Biochemist: Which surface of the target, a PqqD family protein from Methanobacterium, does this 91-residue minibinder cover?

The target sequence is MTELSKSSTIVVSKDVVSCDLGGETAMLDMKEGVYYGLNEMGTIIWEFIQEPVTIHEIIDQIRDEYDVDETTCFNDLTELIGQMAENGLVEIK

The starting binder is SRIRAAIAYLRTNLSIVKYMKKEKDAEKRYLEEDLGIHVPNNEPEYAEQEAAARANPRRPAVYIVAADRMIEMLQDWIAELEVELAELLAQ

Backbone model:
């Protein structure tokens, strides 16, 4: 099991295509033929990771725009990233 | 135009979704009818997870979307963009 740290780099899987649909995101895993959606905040995070980025960088960008404590931000972010990785949508490097 | 490109992109995705669903439906029929293997339906669970994610938009969430639901979403978005395009071209 890969542990997430602030220095972990997040990379979108090359088998995933996505579409921004009015502030929401639809994603297709081309390999498995499974479709996903992202809610509003999930969409914002997805936009940050379209280029390889670290968890630290994502937290900084979120906290620049939102009044959220770092612990809550880290926990919510790592939960989302973990779900994405479990479903093959991202890779953790 | 950007609207035309967006419509073309969504139509491509719609074609892919319909094709993949047709393939999955054929596989399900083969498993159930020819091999007697039950294929479970997870769509109620997926719908519940989607509803929870939408109710809480500031807590980031990813959820699986059933093929029929995705087809409806893509069709709806294409229709909205086609109306916008028609209004733009009428100016």
């Amino acid at each position: 099991m890969t542990e997430l740290s602030k220095s972990s780099t997040i990379v979108v899987s090359k088998d995933v295509v996505s579409c921004d649909l009015g502030g929401e995101t639809a994603m297709l895993d081309m390999k498995e033929g499974v479709y996903y959606g992202l809610n509003e905040m999930g969409t914002i995070i997805w936009e940050f990771i379209q280029e390889p980025v670290t968890i630290h960088e994502i937290i900084d960008q979120i906290r620049d725009e939102y009044d959220v404590d770092e612990t809550t931000c880290f926990n919510d972010l790592t939960e989302l990233i973990g779900q994405m990785a479990e479903n093959g949508l991202v890779e953790i490097k | 135009s950007r609207i035309r490109a967006a419509i073309a992109y969504l139509r491509t995705n719609l074609s892919i979704v319909k094709y993949m669903k047709k393939e999955k439906d054929a596989e399900k029929r083969y498993l159930e009818e020819d091999l007697g293997i039950h294929v479970p339906n997870n769509e109620p669970e997926y719908a519940e997870q989607e509803a929870a994610a939408r109710a809480n938009p500031r807590r980031p969430a990813v959820y699986i979307v059933a093929a029929d639901r995705m087809i409806e979403m893509l069709q709806d978005w294409i229709a909205e963009l086609e109306v916008e395009l028609a209004e733009l071209l009428a100016q």

Structural biologist: It covers the target's beta strands and neighboring helices. A short binder strand pairs with a target strand, while binder helices lie across the sheet. All the structures and binding effects we discuss are computed, not measured. Each variant is made from and compared with the baseline, the best binder so far.

Biochemist: Before I order glutamate in place of Arg54, lysine in place of Arg59 and valine in place of Pro60, do they hurt binding?

Structural biologist: Yes, predicted binding suffers badly, and no reliable complex emerges. In the baseline, Arg54 forms a salt bridge with target Glu24, Arg59 pairs with target Asp76 and Glu79, and Pro60 nestles against the target's helices. Reversing the charge at 54 could cause repulsion, but the effects aren't separated.

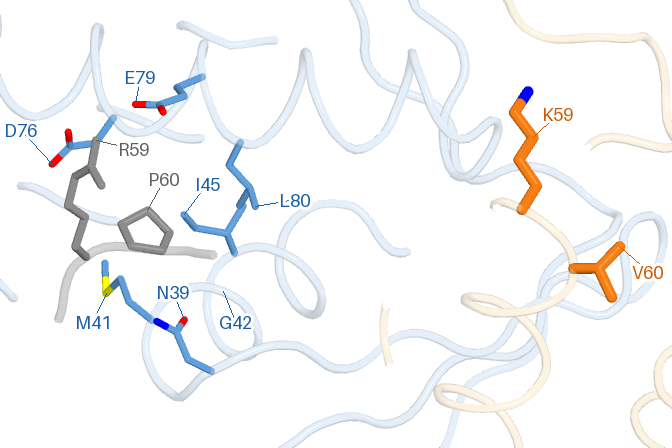
Valine in place of Pro60 and lysine in place of Arg59, overlaid on the baseline pose near target Met41, Asp76 and Glu79, with old side chains gray, new ones orange and target residues blue. Here and below, any dashes link polar atoms that lie close in one sampled model; the text follows the consensus of the predictions, so the two can differ.

Biochemist: Explain what isoleucine in place of Met20, leucine in place of Asn42 and aspartate in place of Asn56 do.

Structural biologist: They greatly enhance predicted binding and become the baseline. In the first helix, Met20 only grazes target Gly33 and Tyr35, whereas Ile20 rests against both and target Leu28. Position 42 still makes no lasting contact, and Asp56 keeps the backbone hydrogen bond to target Asn39. Better packing may contribute, though no single replacement can take the credit.

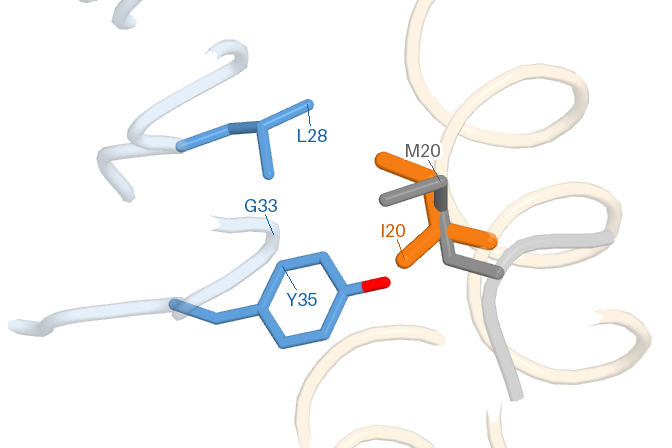
Isoleucine in place of Met20, with target Leu28, Gly33 and Tyr35.

Biochemist: Do alanine in place of Ile16, tryptophan in place of Pro60, asparagine in place of Ala61 and isoleucine in place of Met70 improve recognition?

Structural biologist: No, modelled recognition worsens sharply, leaving the binder's placement uncertain. Ile16 normally touches target Leu28 and Met30, Met70 meets target Ala26 and Tyr35, and Ala61 bonds to target Asn39. Helix packing and strand pairing may both be disturbed.

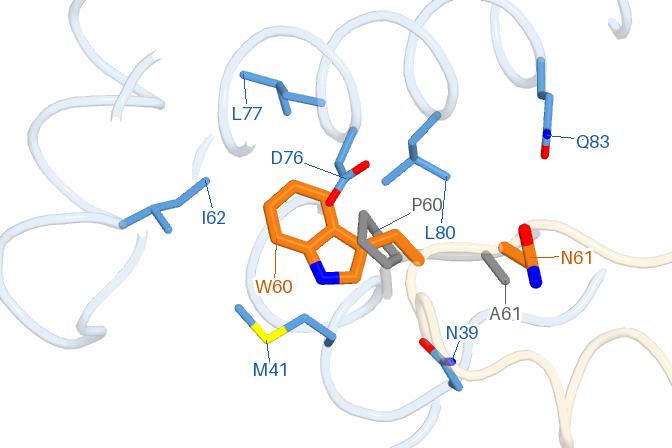
Tryptophan in place of Pro60 and asparagine in place of Ala61, with target Asn39, Met41 and Leu80.

Biochemist: Does the variant with arginine in place of Val17 retain less affinity?

Structural biologist: Yes, it is predicted to retain far less. Val17, in the first helix, lies against target Tyr35. Arginine instead bonds to the backbone of target Gly33, while binder Tyr9 and Leu10 lose contact with target Cys19. The long, charged side chain probably displaces the helix.

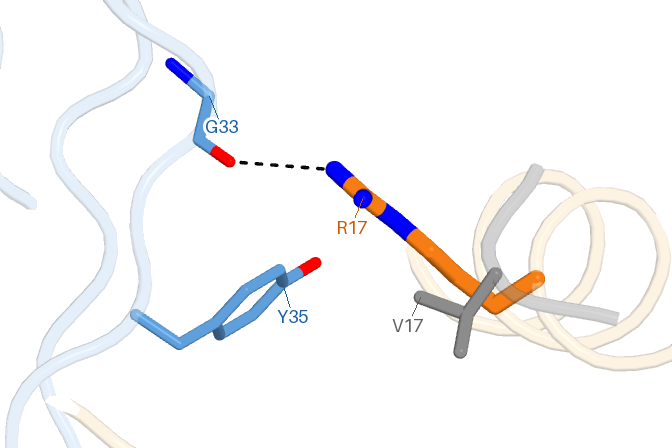
Arginine in place of Val17 near target Gly33 and Tyr35, with the old binder overlaid on the new pose.

Biochemist: Would leucine in place of Arg54 hurt binding?

Structural biologist: Yes, computed binding suffers severely, with no dependable bound structure. Leucine cannot make the salt bridge from the second helix to target Glu24, which suggests that this charge pair is an important anchor.

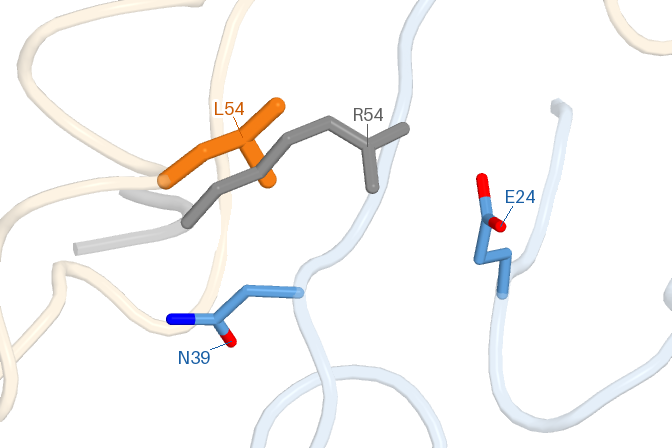
Leucine in place of Arg54, overlaid on the baseline pose near target Glu24 and Asn39.

Biochemist: What do leucine in place of Val17, methionine in place of Ile64 and valine in place of Met70 do?

Structural biologist: They strongly impair predicted binding. Leu17 reaches target Leu28 as well as Tyr35, and Met64 keeps the strand's contacts with target Val34 and Tyr36. However, the shorter Val70 loses target Ala26, and binder Ile20 slips off target Tyr35. Those losses may outweigh the gain.

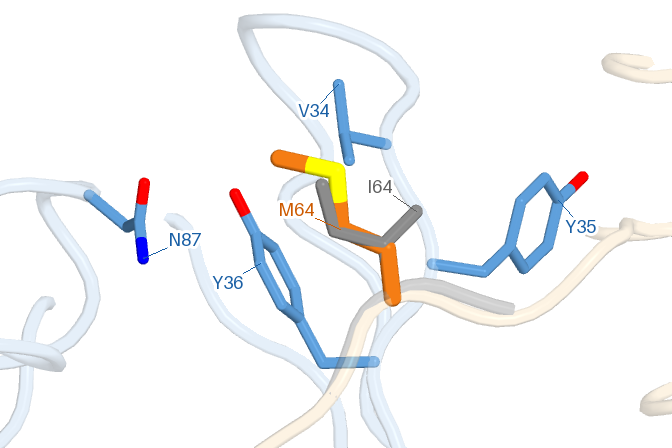
Methionine in place of Ile64, with target Val34 and Tyr36.

Biochemist: Does methionine in place of Val65 confer improved recognition?

Structural biologist: No, predicted recognition worsens. Just past the binder's strand, Met65 preserves the backbone bond to target Tyr35 and adds contact with target Gly37. Meanwhile binder Trp77 shifts away from target Cys19, Asp20 and Glu24, so the longer side chain may alter how the third helix sits.

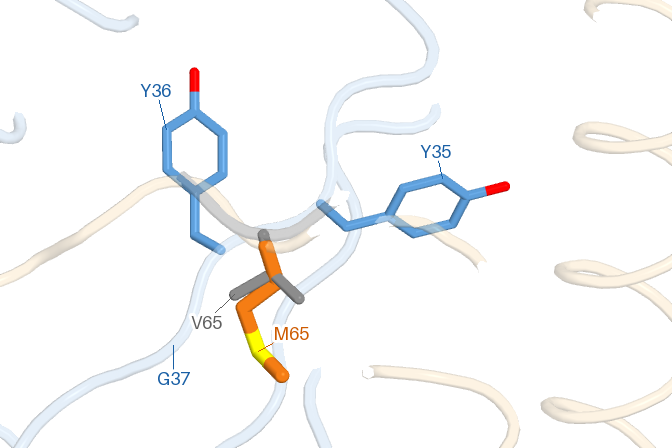
Methionine in place of Val65, with target Tyr35, Tyr36 and Gly37.

Biochemist: With arginine in place of Lys21, tyrosine in place of Arg59 and serine in place of Tyr63, is affinity lower?

Structural biologist: Yes, expected affinity is much lower, and the new contacts are unresolved. Lys21 only brushes target Tyr35. Likelier causes are losing Arg59's charge beside target Glu79 and Tyr63's ring over target Gly37 and Leu38.

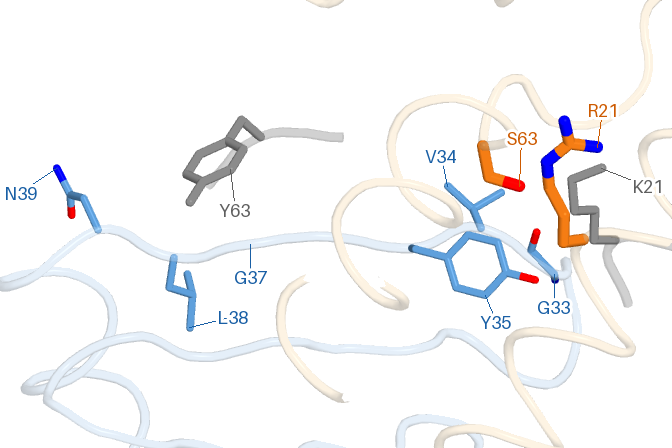
Serine in place of Tyr63 and arginine in place of Lys21, overlaid on the baseline pose near target Tyr35, Gly37 and Leu38.

Biochemist: Before I order histidine in place of Asn13, glutamine in place of Ile20 and glutamate in place of Pro44, do they hurt?

Structural biologist: Yes, modelled binding suffers. His13 gains contact with target Leu28 and a hydrogen bond to target Tyr35, but polar Gln20 gives up most of isoleucine's packing. Position 44 stays off the interface. Binder Tyr9 and Leu10 also lose contacts, suggesting a less well seated first helix.

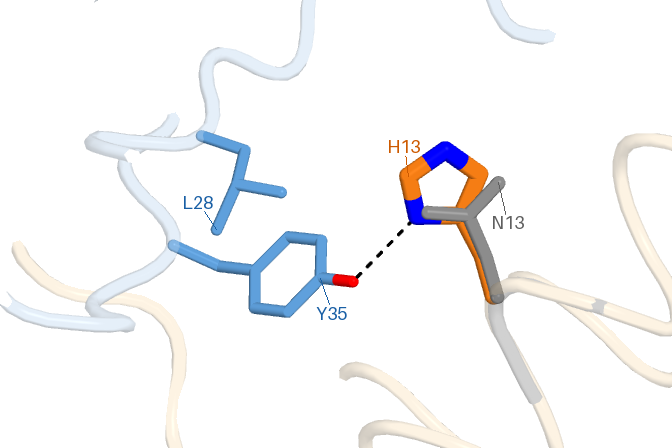
Histidine in place of Asn13 near target Leu28 and Tyr35, with the old binder overlaid on the new pose.

Biochemist: Explain the effect of methionine in place of Leu10, tyrosine in place of Arg58 and methionine in place of Tyr63.

Structural biologist: They heavily impair computed binding, with no convincing docked arrangement. In the baseline, Leu10 touches target Cys19, Arg58 leans on target Tyr66, and Tyr63 covers target Gly37. Methionine may cover glycine less well than a flat ring does, though any of the three could matter.

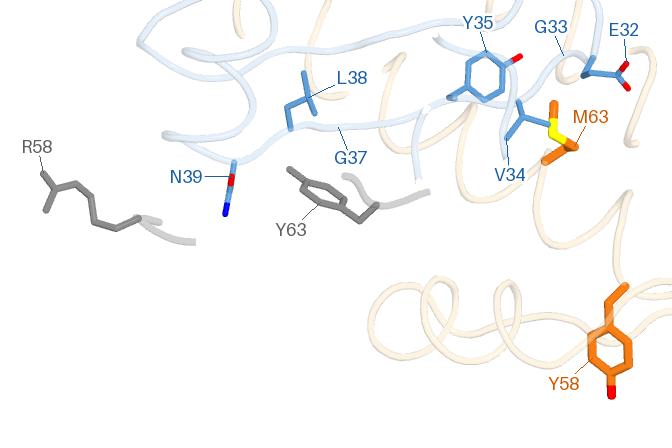
Methionine in place of Tyr63 and tyrosine in place of Arg58, overlaid on the baseline pose near target Gly37, Leu38 and Asn39.

Biochemist: Does tryptophan in place of Pro60, alone, improve recognition?

Structural biologist: No, predicted recognition is far worse, and the complex is uncertain. Proline fits among target Met41, Ile45, Asp76 and Leu80. Tryptophan is probably too bulky, and it removes proline's backbone constraint where the binder's strand begins.

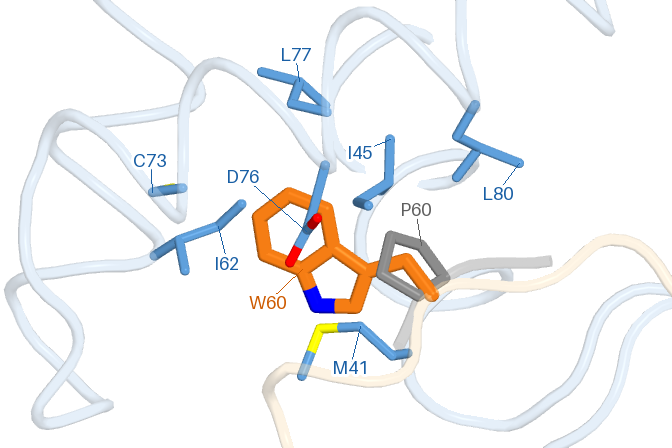
Tryptophan in place of Pro60, with target Met41, Ile45, Asp76 and Leu80.

Biochemist: Does the variant with lysine in place of Ala53, leucine in place of Ala61 and leucine in place of Val65 retain less affinity?

Structural biologist: Yes, far less by prediction, with no trustworthy placement. Both alanines bond through their backbones to target Asn39, as Val65 does to target Tyr35. Larger side chains may obstruct that close approach.

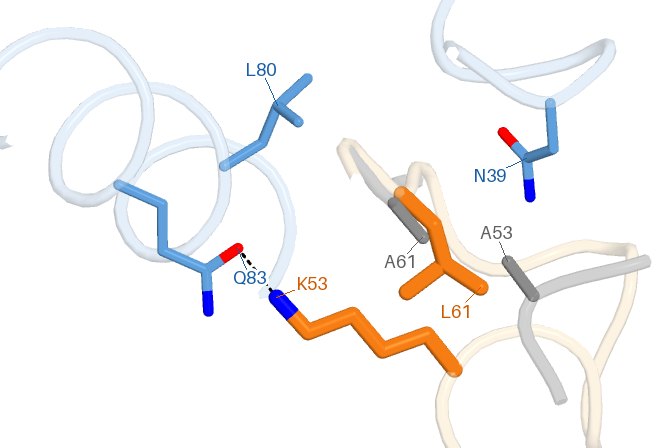
Leucine in place of Ala61 and lysine in place of Ala53, with target Asn39, Leu80 and Gln83.

Biochemist: Would methionine in place of Ile20, serine in place of Arg59 and glycine in place of Tyr63 hurt binding?

Structural biologist: Yes, expected binding suffers greatly, and no clear complex forms in the prediction. Serine cannot keep the salt bridge to target Glu79, while glycine removes the ring over target Gly37 and may loosen the strand. Any cost of changing Ile20, beside target Leu28, is inseparable from these.

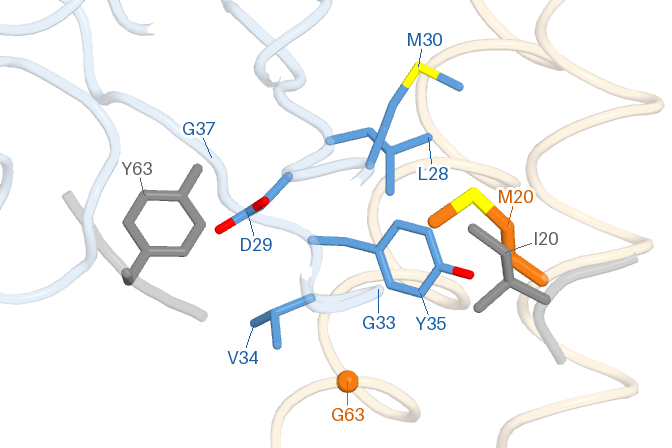
Glycine in place of Tyr63 and methionine in place of Ile20, overlaid on the baseline pose near target Leu28, Tyr35 and Gly37.

Biochemist: What happens with glutamine in place of Lys24, lysine in place of both Arg54 and Arg58, and leucine in place of Val65?

Structural biologist: Predicted binding is severely impaired. Gln24 bonds to the target backbone at Gly33 instead of Glu32, Lys54 still pairs with target Glu24, Lys58 only skims target Tyr66, and Leu65 adds target Ala26 and Gly37. Binder Trp77 loses contacts, but these shifts don't readily explain so large a drop.

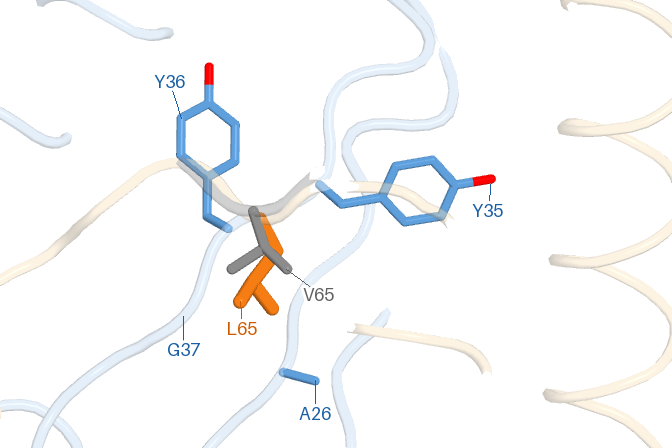
Leucine in place of Val65, with target Ala26, Tyr35, Tyr36 and Gly37.

Biochemist: Does leucine in place of Ala67 confer better recognition?

Structural biologist: No, modelled recognition falls steeply, and the binder cannot be placed reliably. Ala67, in the third helix, sits against target Tyr35, where there is probably little room beyond a methyl group.

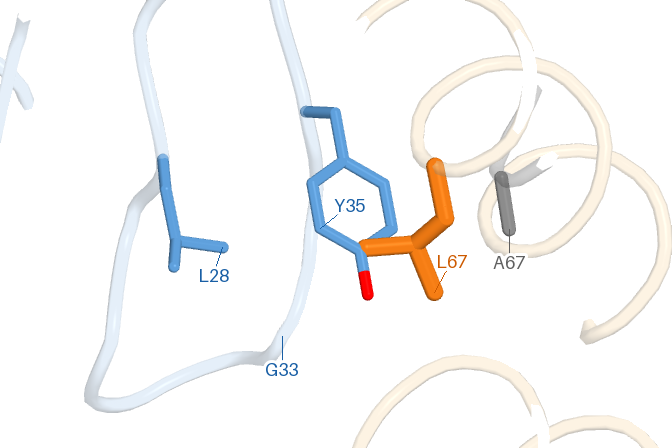
Leucine in place of Ala67, overlaid on the baseline pose near target Leu28, Gly33 and Tyr35.

Biochemist: Does the variant with histidine in place of Tyr9 retain less affinity?

Structural biologist: No, it is predicted to hold more, and becomes the baseline. His9 keeps the hydrogen bond to target Ser18's backbone and the contact with target Cys19. Binder Asn13 and Leu74 now also rest on that cysteine, although Trp77 leaves it. The smaller ring may let the helices settle more favorably.

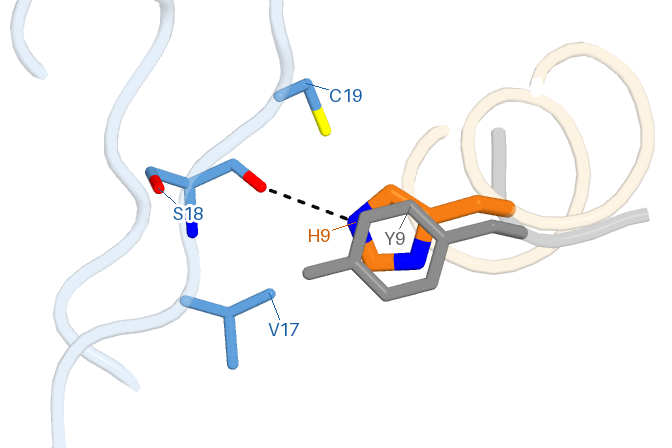
Histidine in place of Tyr9, with target Val17, Ser18 and Cys19.

Biochemist: Before alanine in place of Glu48 goes on the order sheet, does it hurt binding?

Structural biologist: No, it's predicted to be essentially neutral. Neither side chain at this second-helix position steadily touches the target. The baseline stays as it is.

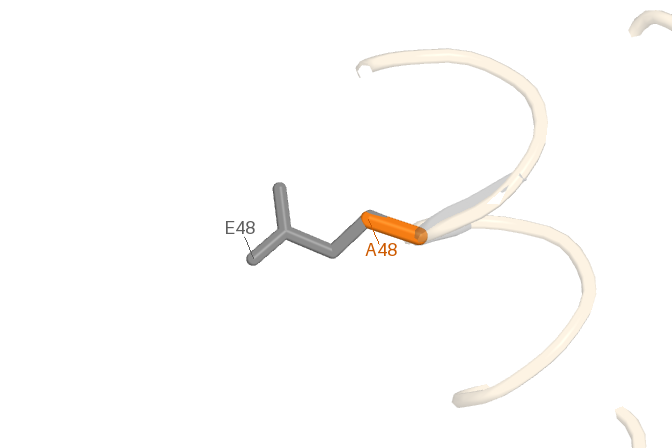
Alanine in place of Glu48, with no target residue close enough to draw.

Biochemist: Explain what methionine in place of Ile20, leucine in place of Glu23, alanine in place of Glu48 and arginine in place of Trp77 do.

Structural biologist: They enhance predicted binding, and all enter the baseline. In the third helix, Arg77 keeps tryptophan's contact with target Leu21 and its bond to target Asp20's backbone, and adds a salt bridge to that aspartate. Position 20 only grazes the target before and after, while 23 and 48 make no lasting contact. The new charge pair is a plausible cause, but isn't isolated.

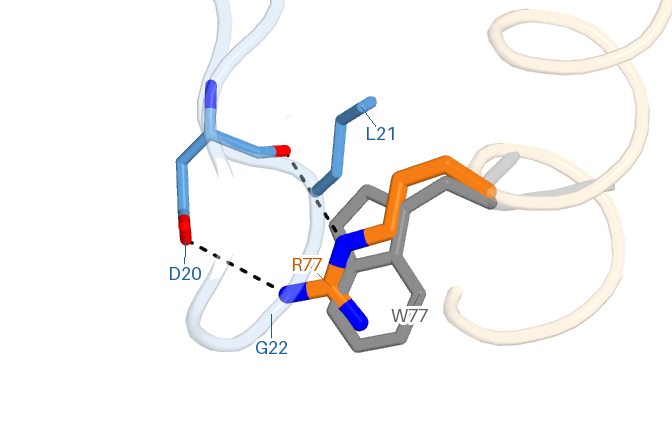
Arginine in place of Trp77, with target Asp20, Leu21 and Gly22.

Biochemist: Do isoleucine in place of Ala53, leucine in place of Pro60, glutamate in place of Tyr63 and glutamine in place of Met73 improve recognition?

Structural biologist: No, computed recognition worsens greatly, without a credible bound structure. Met73 hardly reaches target Leu21. The other replacements seem likelier causes, adding bulk near target Asn39 and Leu80 and putting charge over target Gly37.

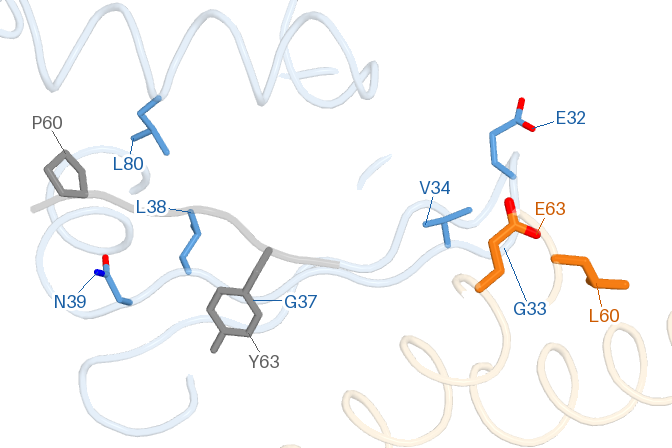
Glutamate in place of Tyr63 and leucine in place of Pro60, overlaid on the baseline pose near target Gly37, Leu38 and Leu80.

Biochemist: Which design is best overall?

Structural biologist: The current baseline, predicted to bind far better than the start. It carries His9, Leu23, Leu42, Ala48, Asp56 and Arg77, with Met20 restored.

Its sequence is SRIRAAIAHLRTNLSIVKYMKKLKDAEKRYLEEDLGIHVPNLEPEYAAQEAAARADPRRPAVYIVAADRMIEMLQDRIAELEVELAELLAQ

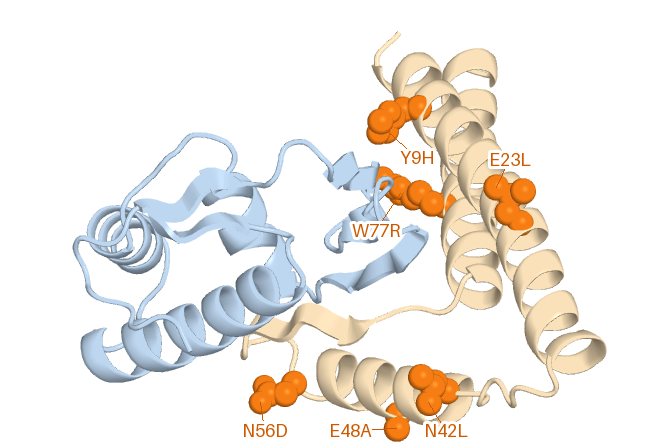
The whole final complex, with the target pale blue, the binder pale orange and side chains that differ from the start as orange spheres.

Biochemist: So what does this target want from a binder?

Structural biologist: The predictions favor backbone pairing of binder Ala61, Tyr63 and Val65 with target Asn39, Gly37 and Tyr35. Alongside it, compact Pro60 and nonpolar Val62 meet the target's helices, while binder Val17, Ala67 and Met70 give target Tyr35 a close, nonpolar surround. Histidine is favored over tyrosine at binder position 9.

They also favor positive charge facing the target's acids, with binder Arg54, Arg59 and Arg77 opposite target Glu24, Glu79 and Asp20. Of those, only Arg54 is varied alone; support for the others, and for a ring at 63, comes from combined replacements. The predictions argue against removing the charge at 54, putting arginine at 17, or enlarging the side chains at 60, 65 and 67.